The target was the uncharacterized methyltransferase MT3445 from Mycobacterium tuberculosis.

Target sequence: MTCSRRDMSLSFGSAVGAYERGRPSYPPEAIDWLLPAAARRVLDLGAGTGKLTTRLVERGLDVVAVDPIPEMLDVLRAALPQTVALLGTAEEIPLDDNSVDAVLVAQAWHWVDPARAIPEVARVLRPGGRLGLVWNTRDERLGWVRELGEIIGRDGDPVRDRVTLPEPFTTVQRHQVEWTNYLTPQALIDLVASRSYCITSPAQVRTKTLDRVRQLLATHPALANSNGLALPYVTVCVRATLA

Starting minibinder sequence: DIDAMVENKARRYGLSAEQEARLRRLMHRLVERVAREHGPRAAQSFAFLFNRELFLDYGDDIDRALDLYE

Predicted starting complex, target first:
């Protein structure tokens, strides 16, 4: 009976919930750097559960959120019921030509097809509009964070590190923001559990991975007396202007 | 389309023919499993999520990333 509690990693809905609980937000400095000063309407492309969308709405911007995963948009709509949220891809954006001042892509540009996505982003941007790309990366200069990376994977995605933005985009610039994400141990466990590795792994393998993370959090000297985790991040930003 | 995702990933990450073939087999196996257990809509959503996550935290250790799913 209880052994049929099911491999919860096979439920995609539960994975989206865990993803939302553990995923970091974006520091204000990064968002300010990505946005044009006079921006009014912004597309959050690959919006997921709306972590970046929320920060944009808080700035009083007119935000459209687009994501190809309906379960992500369900979470986003619940959190931001007045925000326009549309099913779509970077390769076929469901917006009219020249309709937004900026397109921001958080944690997503590495998986699009740029040969198809670049023309679509250019199409929906107003003349002189901006494309902004942003990734959060764990700062492994801190020992327990490095040890976490040994369990769940280390930062180093070469597509992110070598991003180029071709014509019609110009003035490609890069920026980094160091900041600290404060989260509970359970939120970190939820983040790890939401990864595709954990979703598709046999229950025994998934439990072993999560137990290794729990053991690290319970025993590492830097974390000995903390109810919360101070997880340092480096947010990597790239921006370019439509010519 | 799973095969289009694999081809794009292989091009962007500079995968060898062997690595691309491993990724193709893996993607089809995992997506087909999700389709059987949770239906075709869940399988499509999983394919996008998996494509988004694969290699993000494993960087230039592509074989290690693929090994985790085998």
């Amino acid at each position: 009976m209880t052994c049929s509690r099911r491999d919860m990693s096979l439920s995609f809905g539960s994975a989206v919930g865990a993803y939302e609980r553990g995923r970091p937000s974006y520091p204000p400095e990064a968002i300010d750097w990505l946005l044009p000063a006079a921006a009014r309407r912004v597309l959050d492309l690959g919006a997921g559960t709306g972590k970046l969308t929320t920060r944009l709405v808080e700035r009083g911007l007119d935000v459209v959120a687009v994501d190809p995963i309906p379960e992500m948009l369900d979470v986003l709509r619940a959190a931001l019921p007045q925000t326009v949220a549309l099913l779509g891809t970077a390769e076929e954006i469901p917006l009219d030509d020249n309709s937004v001042d900026a397109v921001l892509v958080a944690q997503a540009w590495h998986w699009v097809d740029p040969a198809r996505a670049i023309p679509e982003v250019a199409r929906v941007l107003r003349p002189g509009g901006r494309l902004g790309l942003v990734w959060n990366t764990r700062d492994e200069r801190l020992g327990w964070v490095r040890e976490l990376g040994e369990i769940i994977g280390r930062d180093g995605d070469p597509v992110r590190d070598r991003v180029t933005l071709p014509e019609p985009f110009t003035t490609v610039q890069r920026h980094q923001v160091e900041w600290t994400n404060y989260l509970t141990p359970q939120a970190l466990i939820d983040l790890v559990a939401s990864r595709s590795y954990c979703i598709t792994s046999p229950a025994q393998v998934r439990t072993k991975t999560l137990d290794r993370v729990r053991q690290l959090l319970a025993t590492h000297p830097a974390l000995a007396n903390s109810n919360g985790l101070a997880l340092p991040y480096v947010t990597v930003c790239v921006r370019a202007t439509l010519a | 389309d799973i095969d289009a995702m694999v081809e794009n990933k292989a091009r962007r990450y500079g995968l060898s023919a062997e690595q691309e073939a491993r990724l193709r087999r893996l993607m089809h196996r995992l997506v087909e499993r999700v389709a059987r257990e949770h239906g075709p809509r869940a399988a499509q959503s999983f394919a996008f999520l998996f494509n988004r996550e694969l290699f993000l935290d494993y960087g230039d250790d592509i074989d290690r990333a693929l090994d985790l799913y085998e």

All structures and outcomes described here were computed, and none was measured.

## Design 1: G14E

Binder G14, in a loop, had no persistent contact with the target. The calculation slightly favored G14E, which became the working design. The glutamate did not engage the target either, so contacts did not explain the gain.

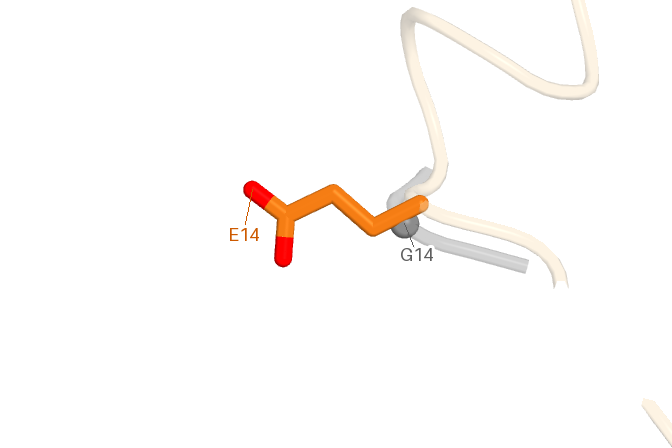
G14E, with no target residue near enough to draw; close-ups show old side chains in gray, new ones in orange and target residues in blue. Each close-up shows one of several predicted models, with close polar atoms joined by dashes; the text goes by what most predictions agree on, which may be fewer bonds.

## Design 2: F48L

F48, in binder helix 3, rested against target P68, I69 and T89. F48L was a poorer predicted binder and was dropped. Leucine kept the P68 and I69 contacts but missed T89, suggesting that it covered this patch less fully.

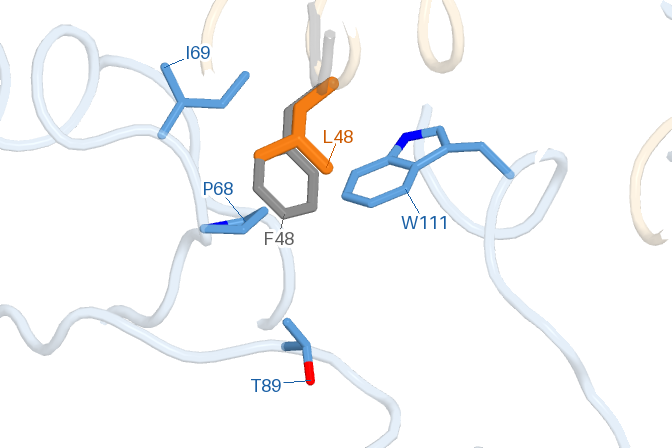
F48L beside target P68, I69, T89 and W111.

## Design 3: Y13H, H38F, F48L

F48L was combined with mutations at Y13 (helix 1), which hydrogen-bonded to target D157 and lay along D157–V159, and H38 (helix 2), which grazed target M8. Computed binding went down, and the set was discarded. H13 touched only target V159, F38 met target L10 and S11, and L48 again missed T89. Losing the tyrosine's hydrogen bond may have contributed, although F48L alone had already been disfavored.

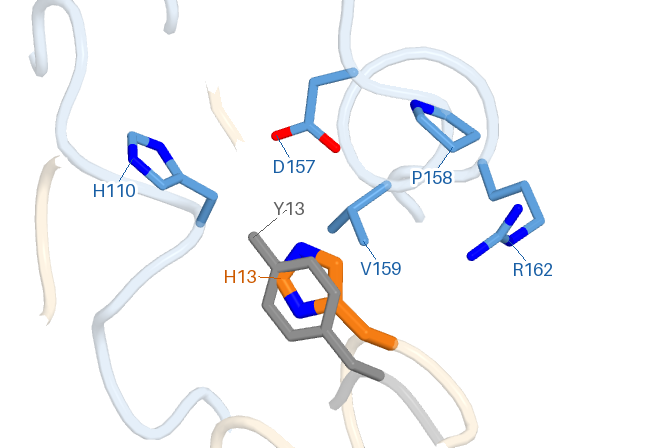
Y13H with target H110, D157, P158 and V159.

## Design 4: N8Q, V31A, L49F

N8 (helix 1) hydrogen-bonded to the backbone of target V112 and touched D113, V31 (helix 2) had no lasting target contact, and L49 (helix 3) met target F12. The combination was disfavored by the calculation and not kept. Q8 preserved the asparagine's contacts, A31 made none, and F49 added target M72 and I199. Binder R11 lost its salt bridge to target D113, a possible cost, but no single mutation could be blamed.

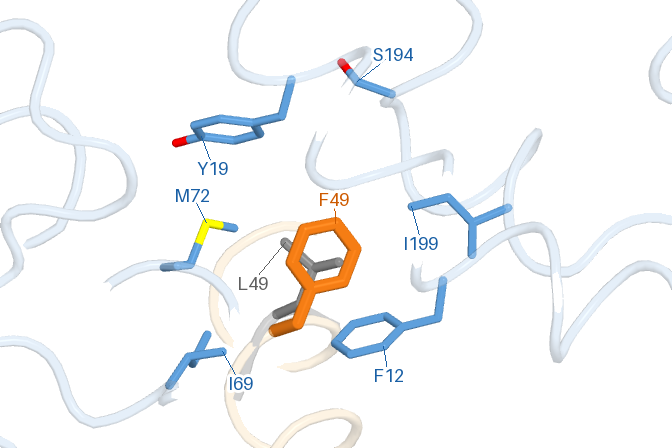
L49F among target F12, Y19, M72 and I199.

## Design 5: E37W

E37, in helix 2, had no regular partner on the target. Tryptophan there was predicted to be damaging, so glutamate stayed. W37 reached target C3, T200 and S201, while binder Y69 lost its hydrogen bond to the backbone of target Y197. The bulky ring may have gained its contacts by disturbing others.

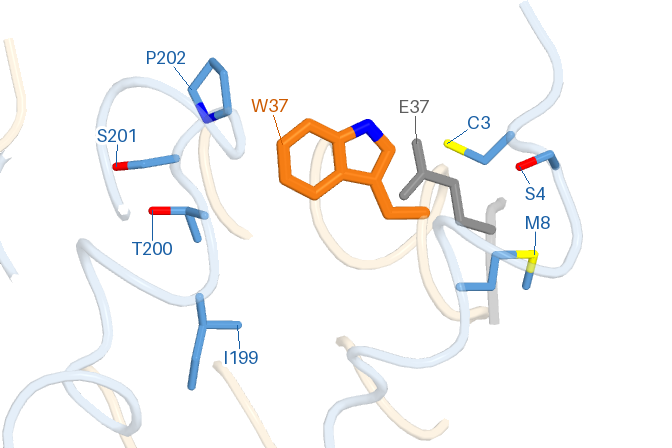
E37W near target C3, T200 and S201.

## Design 6: R41E

R41E reversed the charge of a helix 3 residue that made no consistent target contact. Computed binding was essentially unchanged, and the working design stood. E41 also found no partner, and gains and losses elsewhere apparently balanced.

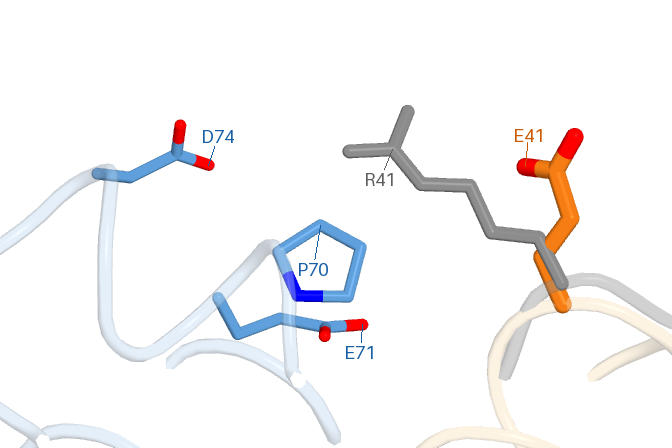
R41E with target P70, E71 and D74.

## Design 7: Y13S, F48R, N51M

Y13 lay along target D157–V159, F48 covered target P68, I69 and T89, and N51 (helix 3) brushed target W111. The triple mutant was expected to be a much weaker binder and was rejected. S13 lost the tyrosine's contacts, and binder N8 and R11 released target D113, suggesting that helix 1 had loosened. R48 touched target P68, I69 and W111, with hydrogen bonds to P68 and W111, but brought a charge to a largely nonpolar patch. M51 remained at the fringe of W111.

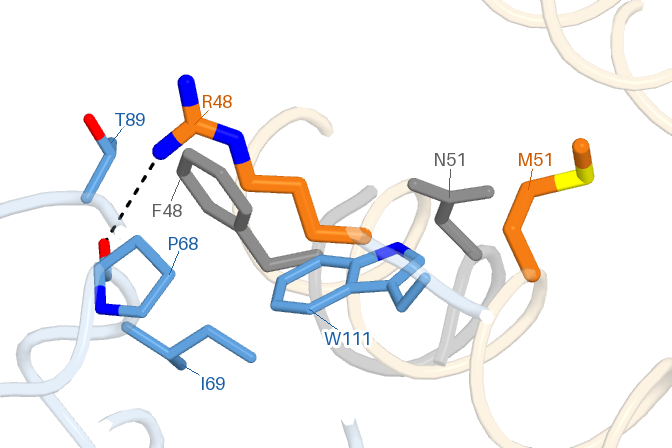
F48R and N51M with target P68, I69, T89 and W111.

## Design 8: R52W

R52, in helix 3, formed a salt bridge with target D67, leaned on W111 and hydrogen-bonded through its backbone to H110. Computed binding fell sharply with R52W, and arginine was retained. The mutant could not be placed reliably on the target, so its contacts were unknown. Tryptophan cannot pair with a carboxylate as arginine does, and its rigid ring may also have fitted poorly.

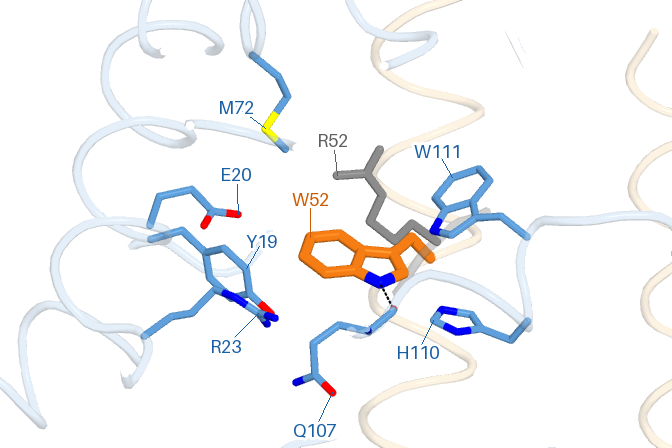
R52W with target Y19, R23, H110 and W111.

## Design 9: E37N, R52I, L56E, L68M

E37 had no stable target contact, whereas R52 paired with target D67. L56 (helix 3) touched target H110 and D157 and shared a backbone hydrogen bond with G156, and binder L68 (helix 4) met target Y197. The calculation strongly disfavored this set, which was dropped. No dependable binding geometry emerged. Removing R52 was a plausible cause, given design 8, though a new carboxylate near target D157 could also have hurt.

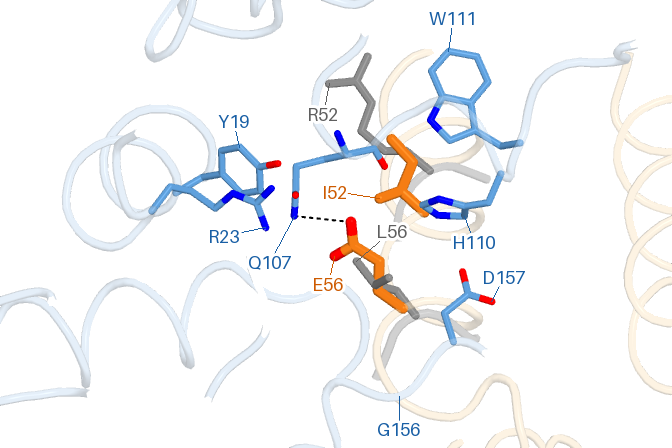
L56E and R52I with target H110, W111, G156 and D157.

## Design 10: N8Y, L54H, Y69Q

N8 engaged target V112 and D113, and L54 (helix 3) had no sustained target contact. Binder Y69 (helix 4) lay against target S196, Y197 and T200, hydrogen-bonding to the Y197 backbone. The result was a far poorer predicted binder, and the working design was unchanged. Its placement was too uncertain to assign contacts. Crowding at position 8, disturbed binder packing at 54 and loss of the ring at 69 were all possible causes.

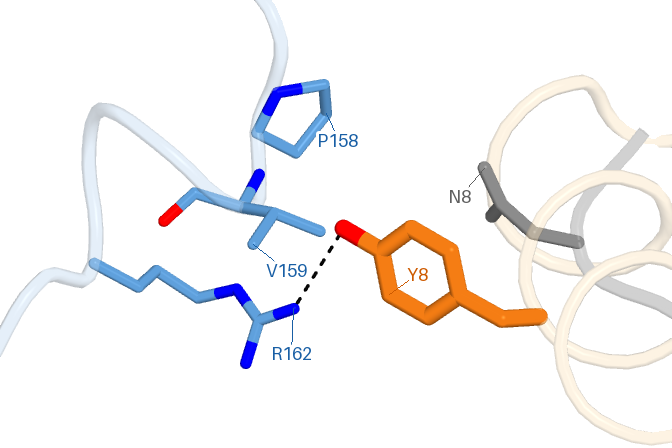
N8Y, with the old binder overlaid on the new pose, near target P158, V159 and R162.

## Design 11: E37D

E37D shortened a side chain that did not consistently touch the target. It was predicted to be tolerated, with no clear change, and was not adopted. D37 likewise stayed free, as might be expected of a conservative change. Binder F48 lost target T89 here without evident cost, so that contact may not fully explain design 2.

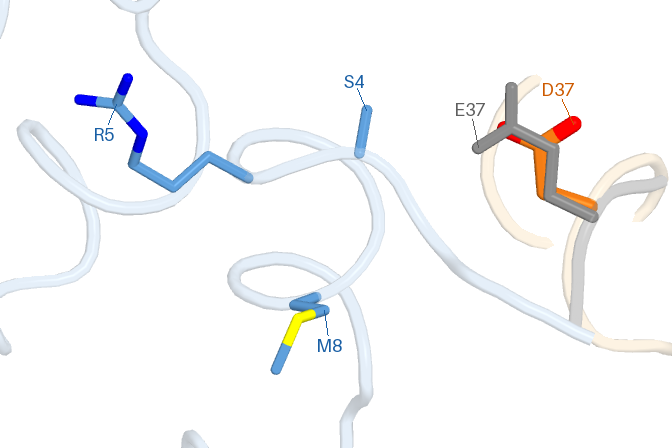
E37D near target S4, R5 and M8.

## Design 12: R12M, F46V, D57E, Y58W

R12 (helix 1) hydrogen-bonded to the backbones of target W109 and V112. In helix 3, F46 touched target F12, I199 and T200, D57 formed a salt bridge with target R195, and Y58 met target G153. Together the mutations lowered computed binding, and none was kept. E57 preserved the salt bridge and W58 added target I152, but M12 lost both of the arginine's hydrogen bonds, gaining one from its backbone to target R162, and V46 reached only F12. Binder R52 also parted from target D67. These losses probably outweighed the gains.

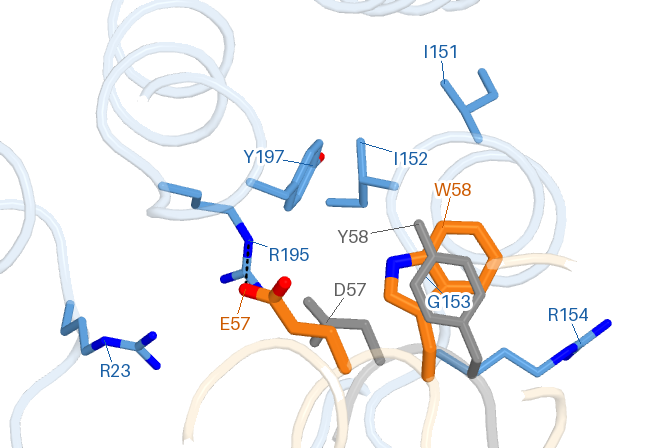
D57E and Y58W with target I152, G153, R195 and Y197.

## Design 13: N8L, H38L, L49F, D60P

N8 contacted target V112 and D113, and L49 touched target F12. H38 and the loop residue D60 only skimmed target M8 and P158, respectively. The combination was predicted to be slightly advantageous and became the working design.

F49 spread across target F12, Y19, M72 and I199. L8 kept D113 but lost the V112 hydrogen bond, L38 had no lasting contact, and P60 grazed target G156 and P158. Fuller filling of the nonpolar pocket by F49 may have helped, but the disfavored design 4 also carried L49F, so the accompanying mutations appeared to matter.

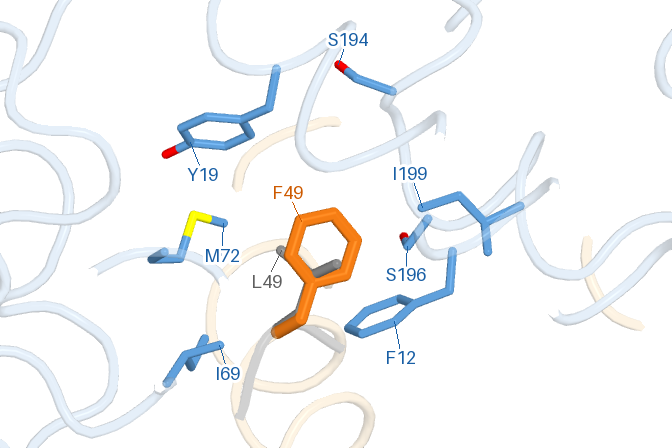
L49F surrounded by target F12, Y19, I69, M72 and I199.

## Design 14: K9Q, F48L, N51M

K9 (helix 1) and N51 both lay at the edge of target W111, while F48 now rested on target P68, I69 and W111. Computed binding went up, and all three mutations were carried forward.

L48 kept the phenylalanine's partners, Q9 brushed target H110 and W111, and M51 stayed marginal. Elsewhere, binder D57 gained hydrogen bonds to target S196, and Y69 moved one from target S196 to T200. In contrast to design 2, leucine gave up no contact at position 48, which may have made it acceptable here. The gain could not be assigned to any one mutation.

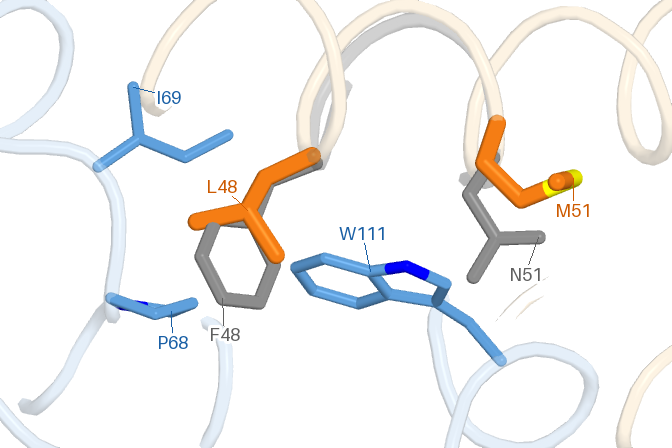
F48L and N51M beside target P68, I69 and W111.

## Final design

Design 14 was the best overall and a far better predicted binder than the start, with a confidently modelled interface. It carried N8L, K9Q, G14E, H38L, F48L, L49F, N51M and D60P.

Final sequence: DIDAMVELQARRYELSAEQEARLRRLMHRLVERVARELGPRAAQSFALFFMRELFLDYGPDIDRALDLYE

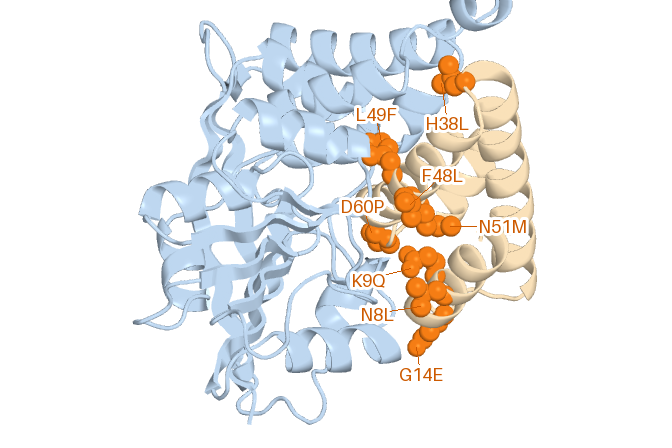
The final complex, with the target in pale blue, the binder in pale orange and side chains that differ from the start as orange spheres.

## What the predictions favored

Binder helix 3 carried much of the interface. The clearest preference was for arginine at 52, paired with target D67 and lying on W111. The favored design placed nonpolar side chains at 48, against target P68, I69 and W111, and at 49, in the pocket of target F12, Y19, M72 and I199. The preferred size at both appeared to depend on the surrounding mutations. It also retained acidic E53 and D57 opposite target R23, with D57 bridging to R195 as well.

On either side, the predictions favored keeping R12 for hydrogen bonds to the target backbone, Y13 against target D157–V159, and aromatic F46 and Y69 along target S196–T200, although these were changed only in combinations. Positions 37 and 41 accepted aspartate and glutamate, respectively, without benefit. The calculations argued against replacing R52, against tryptophan at 37, and against combinations that shrank Y13 or put a charge at 48 or 56.